# Nanobody variants against AmmeMemoRadiSam system protein B

The target is AmmeMemoRadiSam system protein B from Thermococci, possibly one domain of it.

Target sequence: MVIASTDMMHYGYAYGYMPFRARGDDLLGRIREWDFRVIQKILEFDYKGMFDEIRKMDHTMCGPGGVATAIVFSRLSGAVEAEVLHYTTSFEVSRSTDAIVGYVSIVMRKA

Starting nanobody, numbered sequentially from its first residue: DVQLVESGGGLVQPGGSLRLSCAASESIFRHRMMAWYRQGPGEQRELVAVILADGITFYADSVKGRFTISRDNAKNMVYLLMSNLRPEDTAVYYCNRSVLAPWGQGTQVTVSS

Here is the predicted structure of the unmutated complex.
Amino acid sequence: MVIASTDMMHYGYAYGYMPFRARGDDLLGRIREWDFRVIQKILEFDYKGMFDEIRKMDHTMCGPGGVATAIVFSRLSGAVEAEVLHYTTSFEVSRSTDAIVGYVSIVMRKA
Amino acid sequence: DVQLVESGGGLVQPGGSLRLSCAASESIFRHRMMAWYRQGPGEQRELVAVILADGITFYADSVKGRFTISRDNAKNMVYLLMSNLRPEDTAVYYCNRSVLAPWGQGTQVTVSS
Repeated sequence: MVIASTDMMHYGYAYGYMPFRARGDDLLGRIREWDFRVIQKILEFDYKGMFDEIRKMDHTMCGPGGVATAIVFSRLSGAVEAEVLHYTTSFEVSRSTDAIVGYVSIVMRKA
Repeated sequence: DVQLVESGGGLVQPGGSLRLSCAASESIFRHRMMAWYRQGPGEQRELVAVILADGITFYADSVKGRFTISRDNAKNMVYLLMSNLRPEDTAVYYCNRSVLAPWGQGTQVTVSS
């Protein structure tokens, strides 16, 4: 069993990264959808596709090399399942829209 | 053996709607992420929608705003409500917990003008 936990998007003026603009709950939905493009590749064990999406999006995900290592190691260890255990944002605690960070935890395991 | 049975497919005109169902034989799936996948003619199988155990959903760009994944844990069911269907949505649709887990038979969706 391999667990990858990482910071995803770093959205806002404070980070200099605003690939879109939206308000209120729509903003959080847009951030979640943005992160899912990368998460989808991880769920497919597709680390090359993950790097391609990150490059295309100029995505701010932390430690993509570490996640790629987790993917490869899990597959060599016989993993056939990948599951998102949790996704959340810093907005759930800080209530600030000036700087929002997405967080994901993904487990990769045998059946 | 875990059994996953997809149903609800059919022939529909562009702009139409369908609701796919996925029946799981094991109640353990009510506590896990479930997903819908599809495979079009001559294409690789692709992830369409995901629903986490806590109800958070994710969608592929190609279907977002048109498809809704949901679950009924009391019945061990996962659903895919598809609206505003397009010819490119034509595929065999599968539900599963992960891309490398055993696949069911799927259900055919054909969108034809």

Every structure here is predicted, and every verdict on binding is computed from the interface in such a structure, not measured.

1. The first variant carries I28D, T57P, F58M and L100R. In the starting design, Ile28 in CDR1 has no steady target contact, and Thr57 in CDR2 only grazes the target's Arg32. Phe58, also in CDR2, packs against the target's Arg32, Phe36 and Tyr87, while Leu100 in CDR3 rests on its Phe45, Arg75 and Val80. The predicted change in binding is a decrease, so the starting design remains the current lead. The model gives no reliable placement for the variant, so new contacts cannot be read. One plausible reason is that Arg100 brings a positive charge close to the target's Arg75.

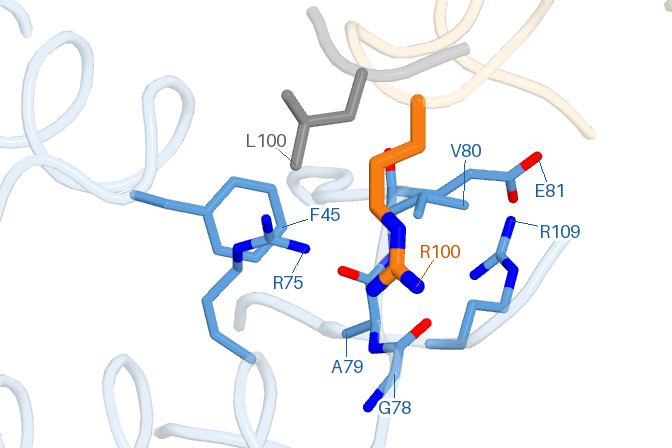
Close-up of L100R laid onto the earlier design's pose, with the old side chain in gray, the new one in orange, and target residues including Phe45, Arg75 and Val80 in blue. In every panel, a dashed line is a polar contact in that particular model; some don't hold up in repeat predictions, and the text doesn't count them.

2. The next variant pairs L52M with L100N. Leu52 in CDR2 packs on the target's Val84, and Leu100 sits against Phe45, Arg75 and Val80. For this double mutant, target binding is predicted to be diminished, and the current lead stays. Again the docked position is too uncertain to show contacts. Asn100 may be at fault, since it offers a polar side chain to the greasy Phe45 and Val80, but L52M is not tested separately.

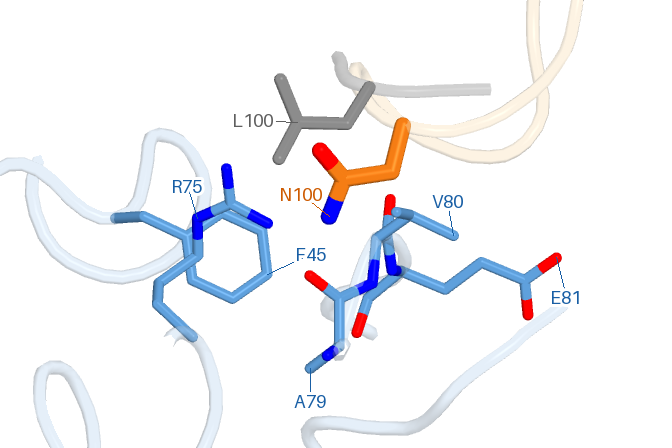
Close-up of L100N laid onto the earlier design's pose, with the target's Phe45, Arg75 and Val80 among the residues drawn.

3. This variant combines I56L and V99R. Ile56 in CDR2 makes only slight contact with the target's Arg32 and Tyr87, and Val99 in CDR3 packs on Glu44. The takeaway for the pair is that predicted binding improves, and both substitutions carry forward in a new current lead. Leu56 now packs properly on the target's Arg32 and Tyr87, Arg99 adds a salt bridge to Glu44, and the backbone of Thr57 gains a hydrogen bond to the target's Arg32. Opposite charges at Arg99 and Glu44 probably help, though the two substitutions' shares cannot be separated.

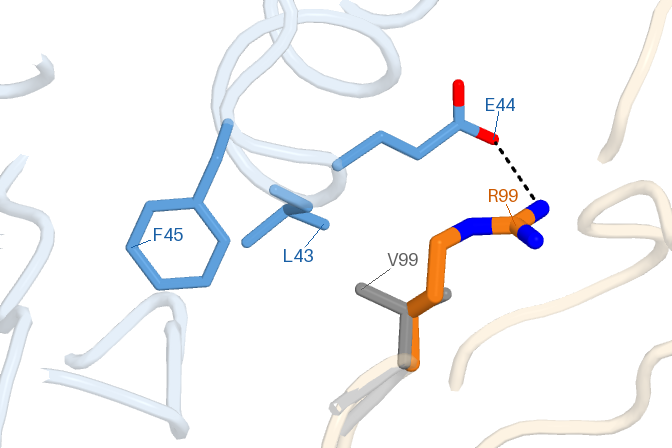
Close-up of V99R, with the target's Leu43, Glu44 and Phe45.

4. Here L52R and F58W are introduced together. Leu52 packs on the target's Val84; Phe58 packs on its Arg32, Phe36 and Tyr87. The nanobody bearing both is predicted to engage the target far less tightly than the current lead, which is kept. No dependable interface emerges from the model. A likely contributor is Arg52, which places a charge where a greasy side chain met Val84.

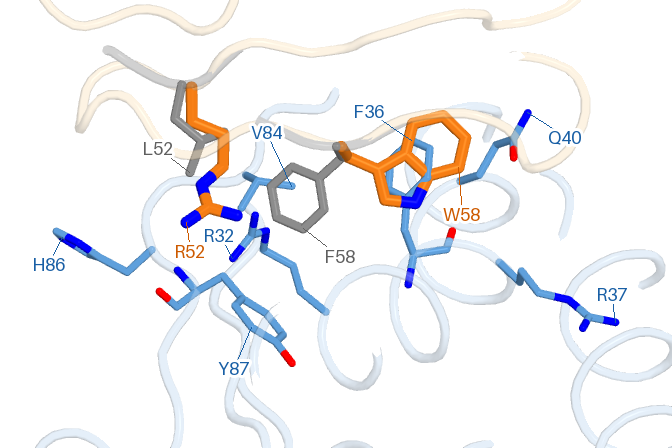
Close-up of L52R and F58W laid onto the earlier design's pose, with target residues including Arg32, Phe36, Val84 and Tyr87.

5. The substitutions are L56W and R97E. Leu56 packs on the target's Arg32 and Tyr87, and Arg97 in CDR3 both packs on Glu81 and forms a salt bridge with it. In this variant, recognition of the target is predicted to be far poorer than in the current lead, which stands. The model cannot settle on a binding position. Glu97 would face Glu81 with the same negative charge, a probable source of repulsion, although L56W may also contribute.

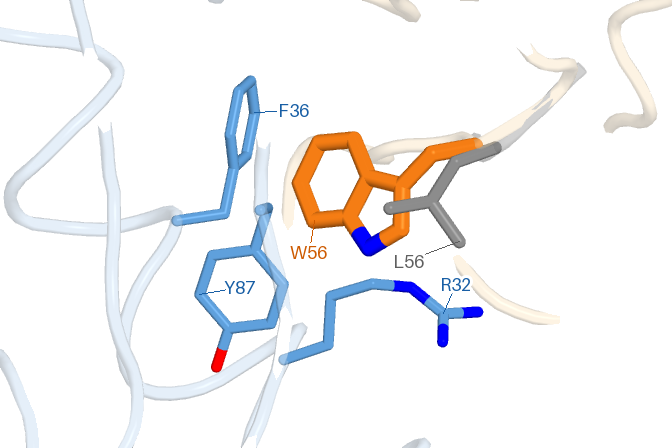
Close-up of L56W laid onto the earlier design's pose, with the target's Arg32, Phe36 and Tyr87.

6. L52Y joins Y59H in this variant. Leu52 packs on the target's Val84, whereas Tyr59, also in CDR2, makes only marginal contact with Phe36. Relative to the current lead, the pair is predicted to weaken the association with the target greatly, so neither is kept. Contacts are again unreadable. Tyr52 is bulkier than leucine and may not fit beside Val84, but the pair leaves the blame unassigned.

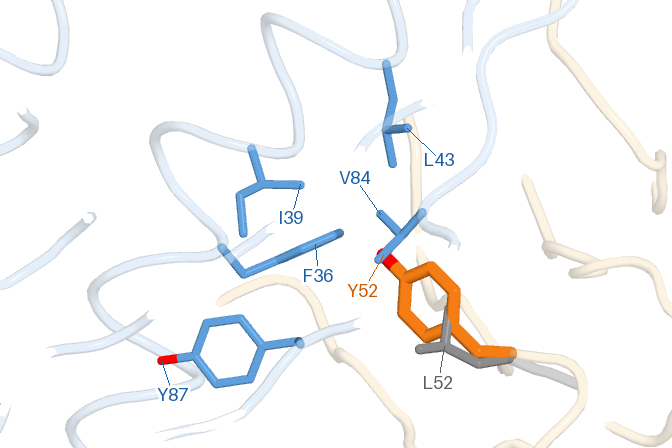
Close-up of L52Y laid onto the earlier design's pose, with target residues including Phe36, Leu43 and Val84.

7. Four substitutions come together: R32K, M33I, L56M and S98L. The binder's Arg32 in CDR1 forms a salt bridge with the target's Glu81, though it also lies near the like-charged Arg109. Met33 packs on Leu43, Glu83 and Val84, and its backbone hydrogen-bonds to Glu83. Leu56 packs on the target's Arg32 and Tyr87. Ser98 packs on Glu81, and its side chain hydrogen-bonds to the backbone of Ala82. The predicted change in binding is a large decrease, and the current lead holds. With no trustworthy pose, the cause is open; one candidate is Leu98, whose side chain cannot form serine's hydrogen bond.

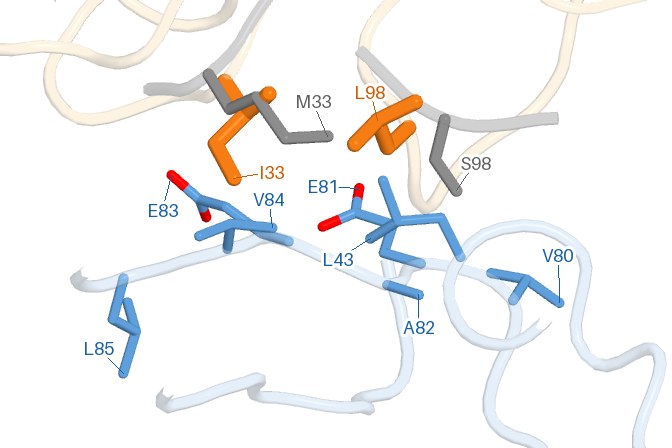
Close-up of M33I and S98L laid onto the earlier design's pose, with target residues including Leu43, Glu81, Ala82 and Glu83.

8. This variant contains R32L, L56P, R99L and L100F. The binder's Arg32 and Arg99 form salt bridges with the target's Glu81 and Glu44, respectively. Leu56 packs on the target's Arg32 and Tyr87, and Leu100 on Phe45, Arg75 and Val80. For this mutant, target binding is predicted to be strongly diminished, and the current lead is unchanged. The complex is not modelled with confidence. Replacing two arginines with leucines removes both charge pairings, which may be the main loss.

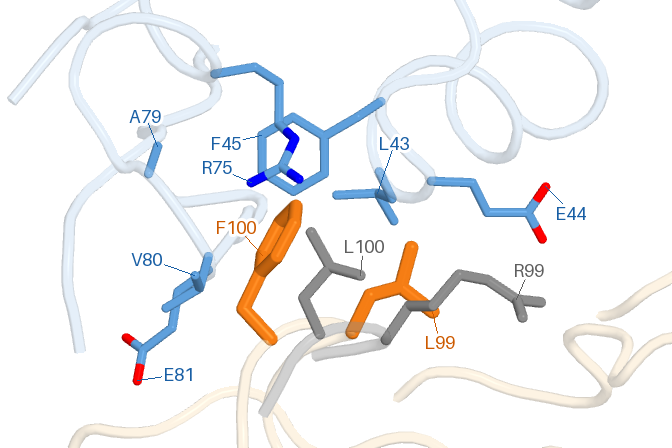
Close-up of R99L and L100F laid onto the earlier design's pose, with target residues including Glu44, Phe45, Arg75 and Val80.

9. L52Y returns, now with L100I. Leu52 packs on Val84, and Leu100 on Phe45, Arg75 and Val80. The takeaway is that predicted binding deteriorates badly, and the current lead remains. The new side chains have no assignable contacts. Tyrosine's extra bulk near Val84 is again a reasonable suspect; the contacts do not explain what the mild change from leucine to isoleucine does.

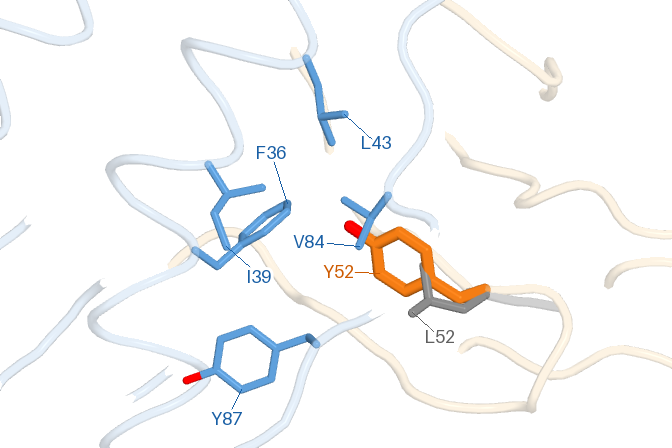
Close-up of L52Y laid onto the earlier design's pose, with target residues including Phe36, Leu43 and Val84.

10. Y59H is now paired with R97N. Tyr59 has only a marginal contact with Phe36, while Arg97 packs on Glu81 and forms a salt bridge with it. The nanobody bearing both is predicted to engage the target much less tightly than the current lead, which is retained. The model finds no firm arrangement. Asn97 is uncharged and cannot keep the salt bridge, which may explain much of the loss.

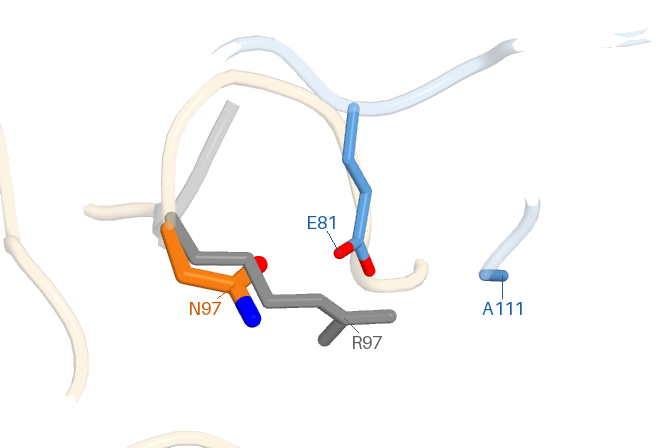
Close-up of R97N laid onto the earlier design's pose, with the target's Glu81 and Ala111.

11. The set is L52Y, Y59K, S98L and L100I. Leu52 packs on Val84, Tyr59 lightly meets Phe36, Ser98 packs on Glu81 and hydrogen-bonds through its side chain to the backbone of Ala82, and Leu100 packs on Phe45, Arg75 and Val80. In this variant, recognition of the target is predicted to be far poorer than in the current lead, which persists. No contact can be trusted. Losing the Ser98 hydrogen bond is one possible reason among four changes.

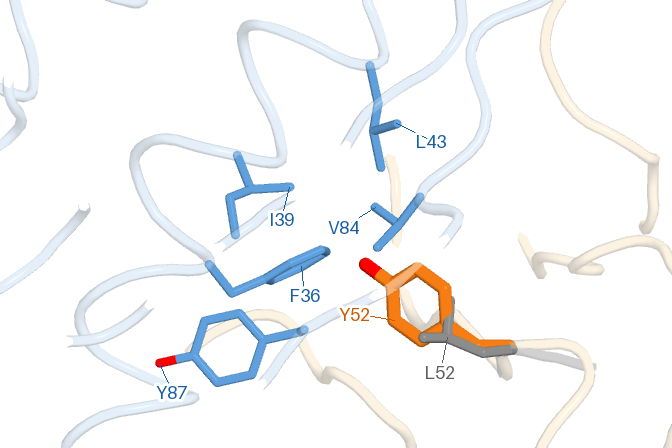
Close-up of L52Y laid onto the earlier design's pose, with target residues including Phe36, Val84 and Tyr87.

12. R32Q is combined with F58L. The binder's Arg32 forms a salt bridge with Glu81, and Phe58 packs on the target's Arg32, Phe36 and Tyr87. Relative to the current lead, the two are predicted to weaken the association with the target severely, and they are dropped. The interface cannot be resolved. Gln32 is neutral, so losing the charge pairing with Glu81 is a likely factor.

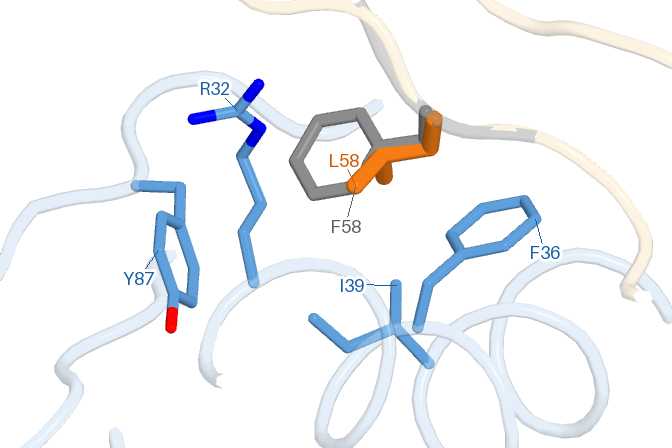
Close-up of F58L laid onto the earlier design's pose, with target residues including Arg32, Phe36 and Tyr87.

13. F58L appears again, this time with R32H. The starting contacts are the same: the binder's Arg32 with Glu81, and Phe58 with the target's Arg32, Phe36 and Tyr87. The predicted change in binding is a large decrease, leaving the current lead in place. No stable pose is available. Leu58 lacks phenylalanine's aromatic ring, which may matter beside Phe36 and Tyr87, but R32H is an equally possible cause.

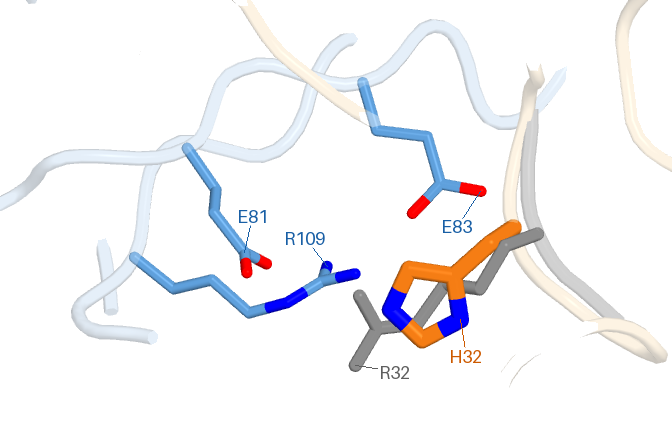
Close-up of R32H laid onto the earlier design's pose, with the target's Glu81, Glu83 and Arg109.

14. This variant has R97D and L100I. Arg97 packs on and salt-bridges Glu81; Leu100 packs on Phe45, Arg75 and Val80. For this mutant, target binding is predicted to be greatly diminished, so the current lead survives. The predicted complex is too uncertain to interpret. Asp97 would set a negative charge against Glu81, the most evident chemical problem.

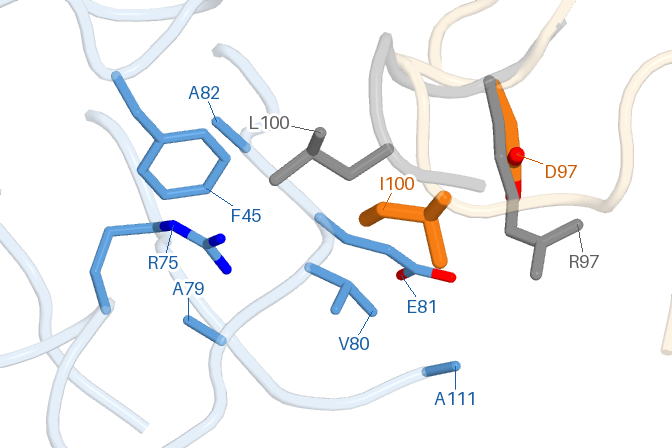
Close-up of R97D and L100I laid onto the earlier design's pose, with target residues including Phe45, Arg75, Val80 and Glu81.

15. V50T and T57K are tried together. Val50 in CDR2 packs on Phe36, and the backbone of Thr57 hydrogen-bonds to the target's Arg32. The takeaway is that predicted binding deteriorates sharply, and the current lead stays. Neither new residue has a contact that can be relied on. Lys57 may repel the target's Arg32, as both are positively charged, though V50T is not ruled out.

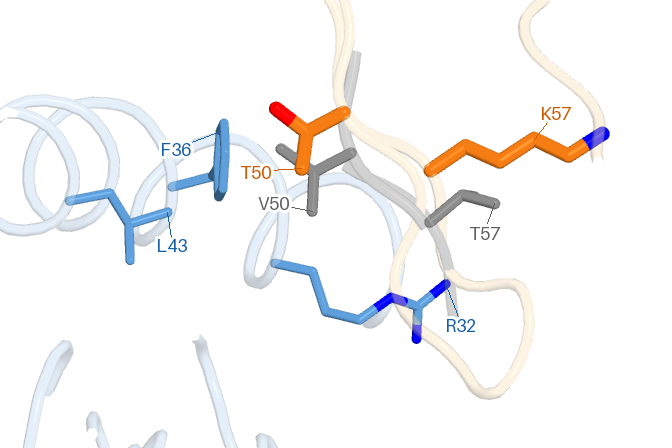
Close-up of V50T and T57K, with the target's Arg32, Phe36 and Leu43.

16. T57P now accompanies Y59H. Thr57 makes its backbone hydrogen bond to the target's Arg32, and Tyr59 lightly meets Phe36. The nanobody bearing both is predicted to engage the target more tightly than the current lead does, and it becomes the new one. Pro57 keeps the backbone hydrogen bond, and His59 keeps the light contact. The listed contacts therefore do not explain the gain.

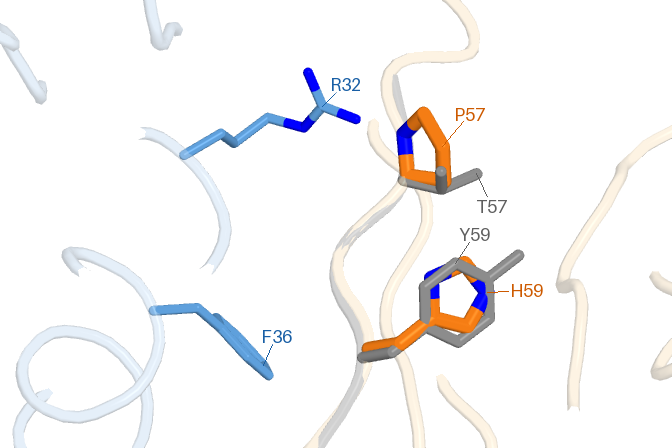
Close-up of T57P and Y59H, with the target's Arg32 and Phe36.

17. The substitutions are I28D, H31Y, M34L and A101L. Ile28 and Met34, both in CDR1, have no steady target contact; His31, also in CDR1, grazes Glu83, and Ala101 in CDR3 grazes Val80 and Glu81. In this variant, recognition of the target is predicted to be far improved over the current lead, and all four carry forward. Leu101 now packs on Val80 and Glu81, and Leu100 gains packing on Arg75. Lys64 no longer lies near the like-charged Arg30 of the target. The larger greasy surface of Leu101 probably helps, but the other three may contribute too.

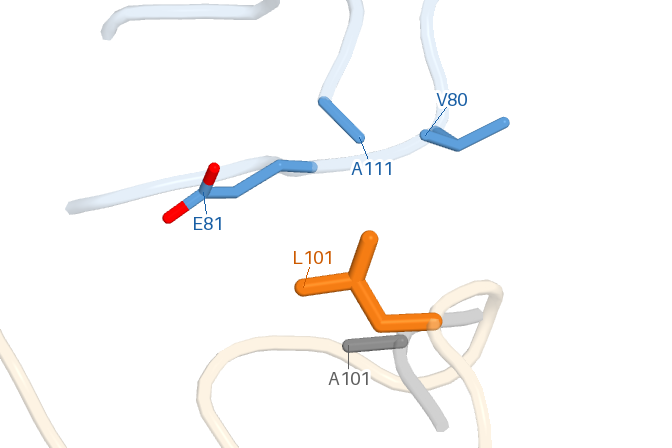
Close-up of A101L, with the target's Val80, Glu81 and Ala111.

The last variant is the best design overall, predicted to bind far better than the start. It combines I28D, H31Y, M34L, I56L, T57P, Y59H, V99R and A101L.

Final nanobody: DVQLVESGGGLVQPGGSLRLSCAASESDFRYRMLAWYRQGPGEQRELVAVILADGLPFHADSVKGRFTISRDNAKNMVYLLMSNLRPEDTAVYYCNRSRLLPWGQGTQVTVSS

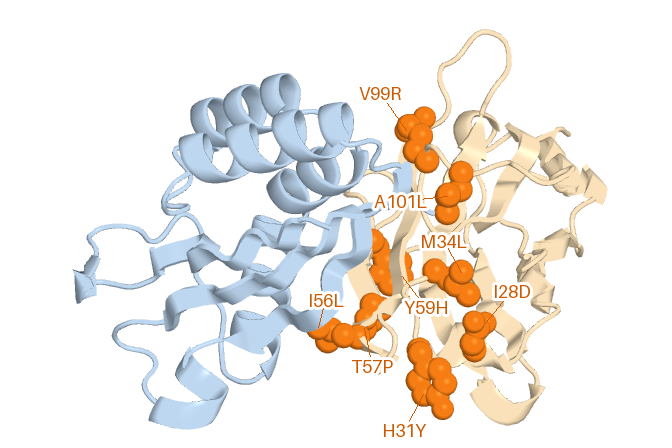
The whole final complex, with the target in pale blue, the binder in pale orange, and the side chains that differ from the start as orange spheres.

The predictions favor a binder that matches charge with charge and grease with grease. Arginines at binder positions 32 and 97 pair with the target's Glu81, and Arg99 pairs with Glu44. Neutral or acidic replacements at 97 appear only in losing variants. At 32, even lysine does, though always in company. Asp61 and Lys64, never varied, form salt bridges with the target's Arg37 and Glu33.

Between these charges, the target wants greasy side chains: Val50 on Phe36, Leu52 on Val84, Leu56 and Phe58 around Arg32 and Tyr87, and Leu100 and Leu101 along Val80. Polar or charged residues at 52 and 100 are best avoided. Isoleucine and phenylalanine at 100 also fare badly, but only alongside other changes. Ser98 looks worth keeping for its side-chain hydrogen bond to the backbone of Ala82.

Positions 57 and 59 accept proline and histidine together, whereas lysine at either appears only in losing sets. Because nearly every verdict covers several substitutions, these are preferences to test one at a time.